The target was the DNA base-flipping protein YbaZ from Ventosimonas gracilis, and the binder was a nanobody of 117 residues. The site comprised a helical surface near the target's N-terminus and neighboring loops.

Target sequence: MLRDKPLSESQLNERHLRLYAALAQIPPGCVMSYGELAQQAGLGRAARWVGRVLAQLPDDSRLPWHRILRADGRLGLPADSPSARKQCERLRSEGVLVENGRVKGFKQDAP

Starting nanobody: QVQLVESGGGLVQAGGSLRLSCAASGIILRNGYTAWYRQDPGKQRALVARIRRDGSTVYDDSVKGRFTISRDNAKNTVHLQMNSLKPEDTAVYYCNAFDREHVDFYWGQGTQVTVSS

In silico complex, binder last:
Amino acid sequence: MLRDKPLSESQLNERHLRLYAALAQIPPGCVMSYGELAQQAGLGRAARWVGRVLAQLPDDSRLPWHRILRADGRLGLPADSPSARKQCERLRSEGVLVENGRVKGFKQDAP
Amino acid sequence: QVQLVESGGGLVQAGGSLRLSCAASGIILRNGYTAWYRQDPGKQRALVARIRRDGSTVYDDSVKGRFTISRDNAKNTVHLQMNSLKPEDTAVYYCNAFDREHVDFYWGQGTQVTVSS
């Protein structure tokens, strides 16, 4: 059956490592979109790819995956999933206001 | 618990050399990806050099031919040999390790490198 995700060798090329490094540098209480993370990592327009990569992270990863949102400020995980609840909890513990699956005050428009 | 401890930083004249060392505990460096990053004031930490599990290396273009990353698997250490140093190499340098099993990204406390002209 499937190898345990998230990390095959093909998932550890320089693009992945640059993404992880940019993700690791987002401070507590700060959030950004998948597209902004891609640009921060020097990967250009790669929001969908970033979303796929982050979906493969273990929920207990120390990388701050919880700080990444859709461009409209919504959490990108299925509503009522354990991961969405964990994302909400972590964001709230950092002082981020989350209501109805959306981070309140998130820029209101994409940069 | 993972710890990375950098040493070897300091003040050096332009053209000189330094050797940075990073001792790791709680993680086996040869099983993952180990790197040196640098941080300039007000900026994100930027990759300087990486050594991968298979021993292959990647360097930022600004340091190619001058810096060499190496790993000592027996001592569980990674090193950055910094030759032909320039004032623009002045920064805080961080040891960095990636644990692929848990997708964890660990940093040391940093060591200051200052290159005087």

Residues are numbered sequentially along each chain, not by an antibody scheme. All structures and outcomes were computed, so the effects are plausible predictions that have not been verified. Each trial modified the best design so far, called the template, and was compared with it.

## Trial 1: Y33V

The binder's Tyr33, in CDR1, hydrogen-bonded to the target's Glu9 and lay against Leu12 and Leu17. With Y33V, the design came out level in the prediction, and the template was retained. Valine reached only Leu17, suggesting that tyrosine's other contacts were dispensable here.

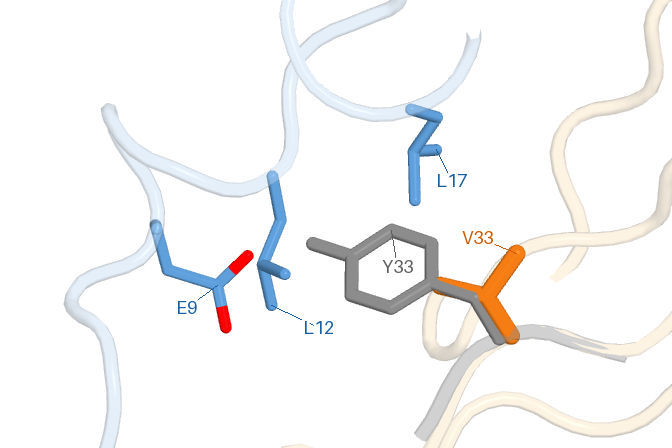
Y33V beside target Glu9, Leu12 and Leu17, with the old side chain gray, the new one orange and target residues blue. Only one of the repeated predictions is pictured each time, with dashes for its possible hydrogen bonds; only those that persist from model to model count as bonds in the text.

## Trial 2: Y33W

Y33W put a larger ring in place of the same tyrosine, between the target's Glu9, Leu12 and Leu17. The model found binding about as likely, so Tyr33 stayed. Tryptophan touched both leucines without bonding to Glu9, and the binder's Val103 lost target Leu7. The position apparently tolerated nonpolar side chains of quite different sizes.

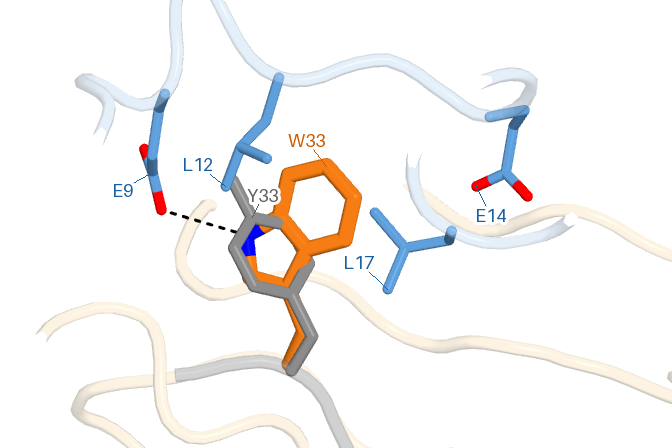
Y33W with target Glu9, Leu12, Glu14 and Leu17.

## Trial 3: F105D

Phe105, in the binder's CDR3, rested against the target's Tyr20, Ala21, Ala24 and Leu63. F105D came out far behind in the prediction and was discarded. The model could not place the variant reliably, probably because a carboxylate would give up water on this largely nonpolar patch without gaining a charged partner.

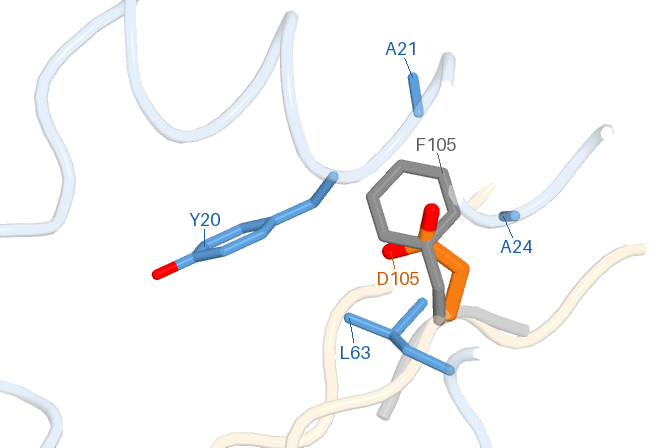
F105D laid onto the earlier pose, with target Tyr20, Ala21, Ala24 and Leu63.

## Trial 4: Y33R and R53Y

Y33R replaced the binder tyrosine touching target Glu9, Leu12 and Leu17, while R53Y replaced a CDR2 arginine salt-bridged to Glu9. The variant was far less likely to bind, by the model, and was dropped. No dependable pose emerged. Losing the bridge or placing a charge beside the leucines could have been responsible, but the effects were not separated.

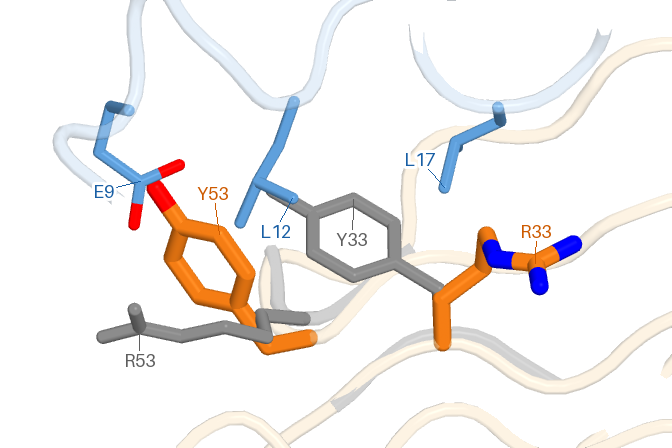
Y33R and R53Y laid onto the earlier pose, with target Glu9, Leu12 and Leu17.

## Trial 5: D104K and Y106Q

In the binder's CDR3, Asp104 lay against the target's Arg62, which Tyr106 only grazed. D104K with Y106Q fell behind in the prediction, and neither was kept. The nanobody adopted a different pose, with Lys104 brushing target Gln25 and Gln106 making no consistent contact. Repulsion between lysine and Arg62 may have contributed, although that substitution was not tested alone.

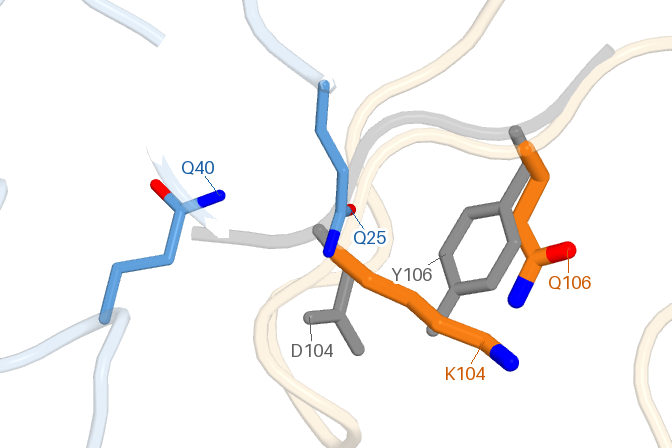
D104K and Y106Q near target Gln25 and Gln40, with the old binder laid onto the new pose.

## Trial 6: V103Y

The binder's Val103, in CDR3, nestled among target Leu7, Tyr20, Leu57, Pro58 and Leu63, and its backbone hydrogen-bonded to Ser61. V103Y left the modelled likelihood of binding essentially unchanged and was not adopted. Tyrosine kept most of the nonpolar contacts, reached Pro6 and bonded to the Leu7 backbone, perhaps offsetting the loss of the Ser61 bond.

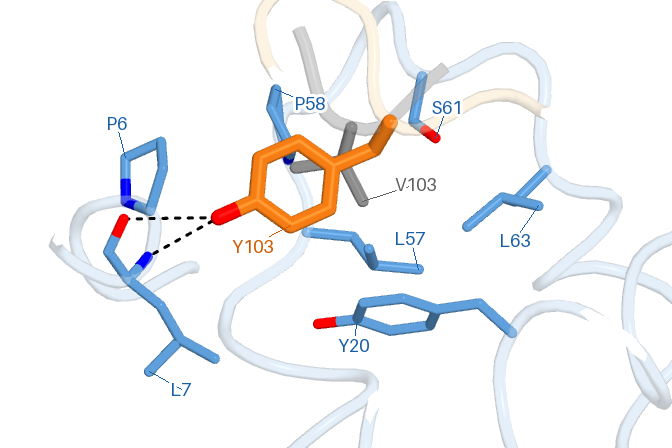
V103Y among target Pro6, Leu7, Tyr20, Leu57, Pro58, Ser61 and Leu63.

## Trial 7: R50K

Arg50, in the binder's CDR2, formed a salt bridge with the target's Glu14 and leaned on Leu17. R50K made binding far less likely, by the model, so arginine was retained. The variant had no reliable placement. Charge alone seemed insufficient, possibly because lysine lacks arginine's reach and its flat, hydrogen-bonding guanidinium group.

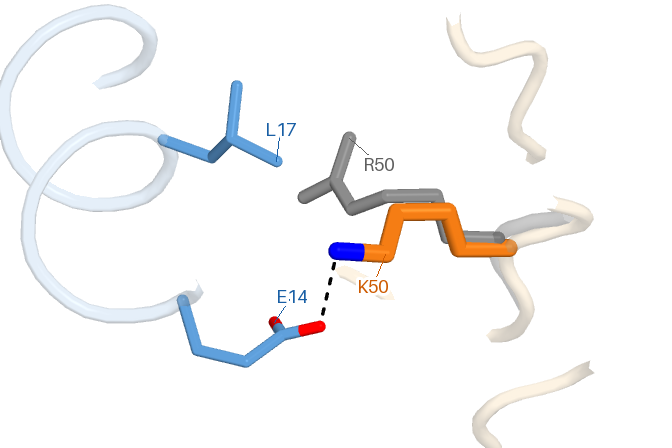
R50K with target Glu14 and Leu17.

## Trial 8: V103I

V103I added a methylene group to the binder valine that sat between target Leu7, Tyr20 and the loop from Leu57 to Leu63. The prediction put it on a par with the template, which stood. Isoleucine preserved the Ser61 bond and the nonpolar contacts except Tyr20, so the extra bulk apparently added little.

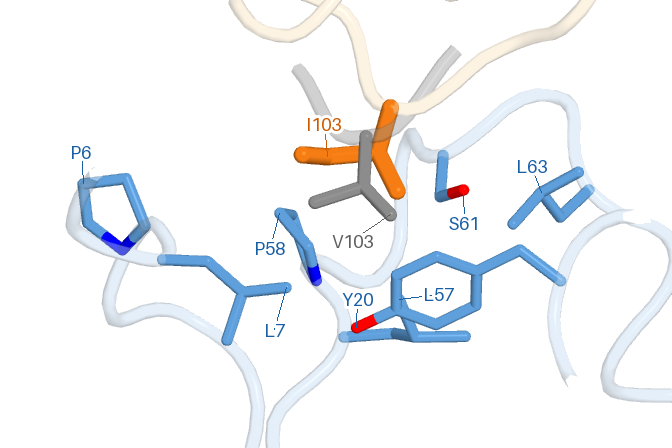
V103I among target Leu7, Tyr20, Leu57, Pro58, Ser61 and Leu63.

## Trial 9: V103F

V103F introduced a phenyl ring where the binder's valine met that same hydrophobic cluster and Ser61. It was about as likely to bind, by the model, and valine remained. Phenylalanine touched only target Tyr20, Leu57 and Pro58, while the binder's His102 gained contact with Arg62. The cluster seemed to accept varied hydrophobic shapes without a preference.

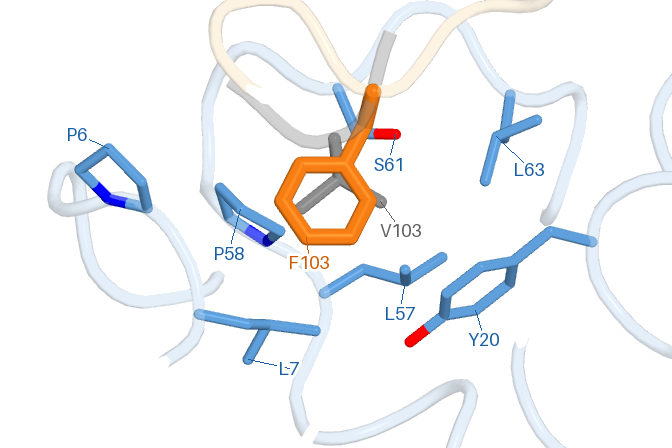
V103F among target Leu7, Tyr20, Leu57, Pro58, Ser61 and Leu63.

## Trial 10: R52Y

The binder's Arg52, in CDR2, shared the target's Glu14 with Arg50 as a salt-bridge partner. R52Y came out behind in the prediction and was set aside. The pose shifted, bringing Tyr52 against target Arg18 and Ala21 and pulling the binder's Tyr33 off Glu9, Leu12 and Leu17. The bridge had probably helped position the nanobody along the helix.

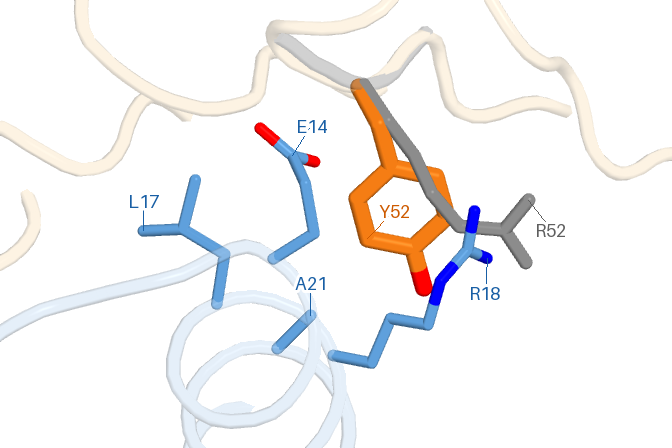
R52Y near target Glu14, Leu17, Arg18 and Ala21, with the old binder laid onto the new pose.

## Trial 11: R100Y

Arg100, in the binder's CDR3, formed a salt bridge with target Glu9, bonded to the Leu7 backbone and touched Leu12. R100Y was more likely to bind, by the model, and became the template. Tyrosine lay along Ser8 and Glu9 and hydrogen-bonded to the backbones of Leu7 and Glu9. A ring may have fitted this stretch better than a flexible cation, particularly with the binder's Arg53 available to pair with Glu9.

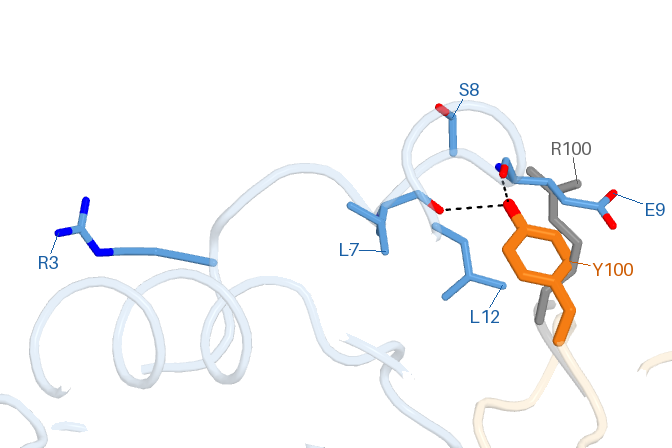
R100Y with target Arg3, Leu7, Ser8, Glu9 and Leu12.

## Trial 12: H102R

The binder's His102, in CDR3, only skimmed the target's Pro58, Asp60 and Ser61. With H102R, the design came out even in the prediction, and histidine was kept. Arginine found no lasting partner despite the nearby Asp60, and the binder's Val103 lost its bond to Ser61.

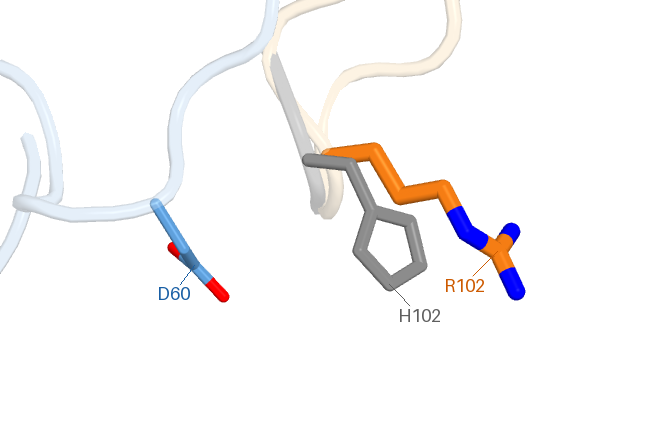
H102R near target Asp60.

## Trial 13: F105M

In the current template, the binder's Phe105 contacted target Tyr20 and Ala21. F105M came out ahead in the prediction and was carried forward. Methionine retained both contacts and reached Ala24, although the binder's Gln44 lost a hydrogen bond to target Gln40. A flexible nonpolar chain probably followed this helical surface better than a rigid ring, while avoiding the charge that aspartate had brought.

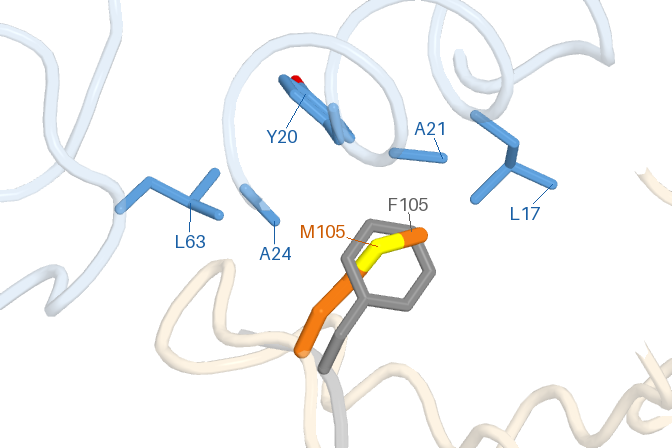
F105M with target Leu17, Tyr20, Ala21, Ala24 and Leu63.

## Trial 14: Y100F and Y106R

Y100F removed the hydroxyl from the binder tyrosine bonded to the target's Leu7 and Glu9 backbones. Y106R replaced another tyrosine, which by then hydrogen-bonded to target Arg62. Together they made binding more likely, by the model, and both entered the template.

Phe100 settled against target Glu9 and Leu12, the binder's Phe98 gained contact with Leu7, and Arg106 had no persistent partner. Better nonpolar packing could explain the gain, but neither substitution could be credited alone.

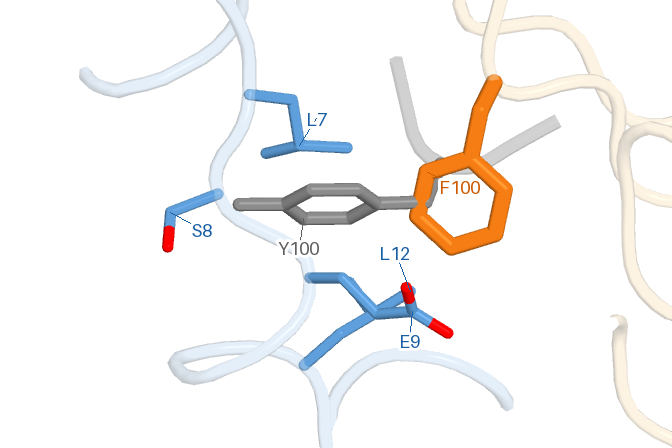
Y100F with target Leu7, Ser8, Glu9 and Leu12.

## Trial 15: R53K

The binder's Arg53 still formed its salt bridge with target Glu9. R53K was less likely to bind, by the model, and was not kept. Lysine touched Glu9 without forming the bridge, and the binder's His102 lost its backbone bond with target Arg62. Arginine's length and geometry probably suited this glutamate better.

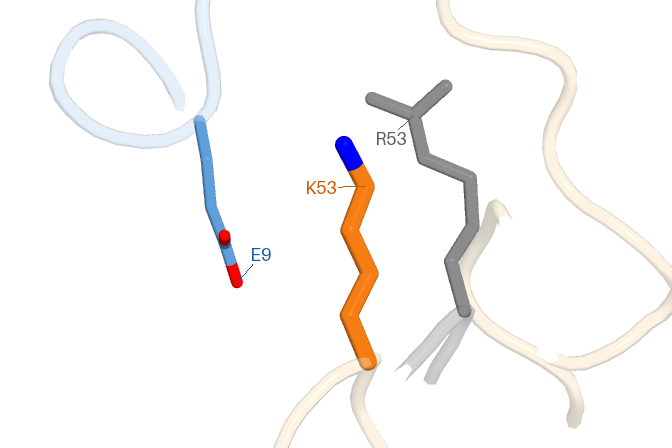
R53K beside target Glu9.

## Trial 16: R50N

R50N put a short, neutral amide in place of the binder arginine that engaged target Glu14 and Leu17. The variant fell far behind in the prediction and was discarded. Asparagine scarcely reached Glu14 and missed Leu17, while the binder's Tyr33 lost its hold on Glu9. It presumably lacked both the charge and the length needed here.

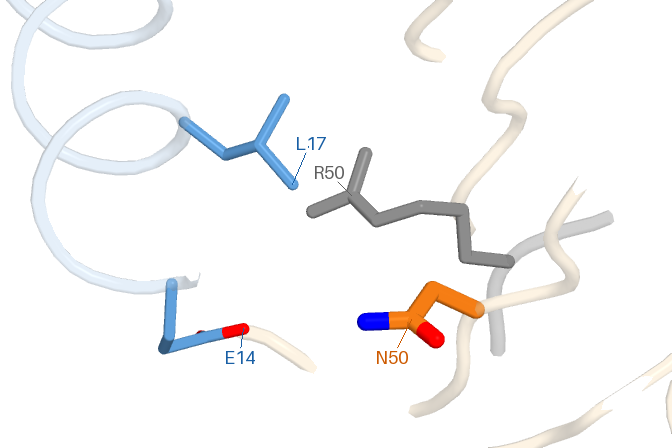
R50N with target Glu14 and Leu17.

## Trial 17: R50Y

R50Y replaced the same arginine, against target Glu14 and Leu17, with an aromatic residue. By the model, binding was less likely, and the template was unchanged. Tyrosine touched both residues and hydrogen-bonded to the Glu14 backbone, but formed no salt bridge. Retaining these contacts may explain why it cost less than lysine or asparagine.

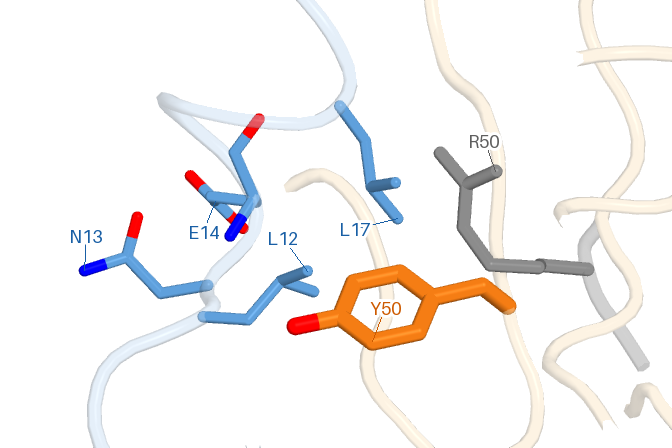
R50Y with target Leu12, Asn13, Glu14 and Leu17.

## The resulting design

The best design, from trial 14, differed from the start by R100F, F105M and Y106R. It came out far ahead of the starting nanobody in the prediction, with a confidently modelled interface.

Final nanobody: QVQLVESGGGLVQAGGSLRLSCAASGIILRNGYTAWYRQDPGKQRALVARIRRDGSTVYDDSVKGRFTISRDNAKNTVHLQMNSLKPEDTAVYYCNAFDFEHVDMRWGQGTQVTVSS

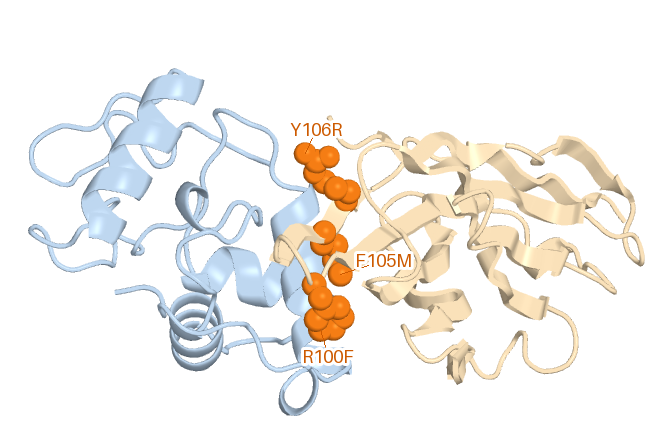
The final complex, with the target pale blue, the binder pale orange and side chains differing from the start as orange spheres.

## What the target wants from a binder

The predictions favored arginines at binder positions 50 and 53, paired with the target's Glu14 and Glu9, and lysine replaced neither adequately. Arg52 was also preferred over tyrosine, although its salt bridge was not evident in the final model.

Beside these charges, the predictions favored a largely nonpolar CDR3: an aromatic ring at position 100 near target Glu9 and Leu12, and methionine at 105 against Tyr20, Ala21 and Ala24. Binder positions 33 and 103 tolerated several hydrophobic or aromatic side chains. In the final model, the backbone of binder residues 102 and 103 bonded to the target's loop from Ser61 to Leu63. Phe98 and the framework residues Tyr37, Gln44, Arg45 and Trp107 also made contacts but were never varied.

The predictions argued most strongly against aspartate at 105 and against lysine or asparagine at 50. They also disfavored Y33R with R53Y and D104K with Y106Q, though only as pairs.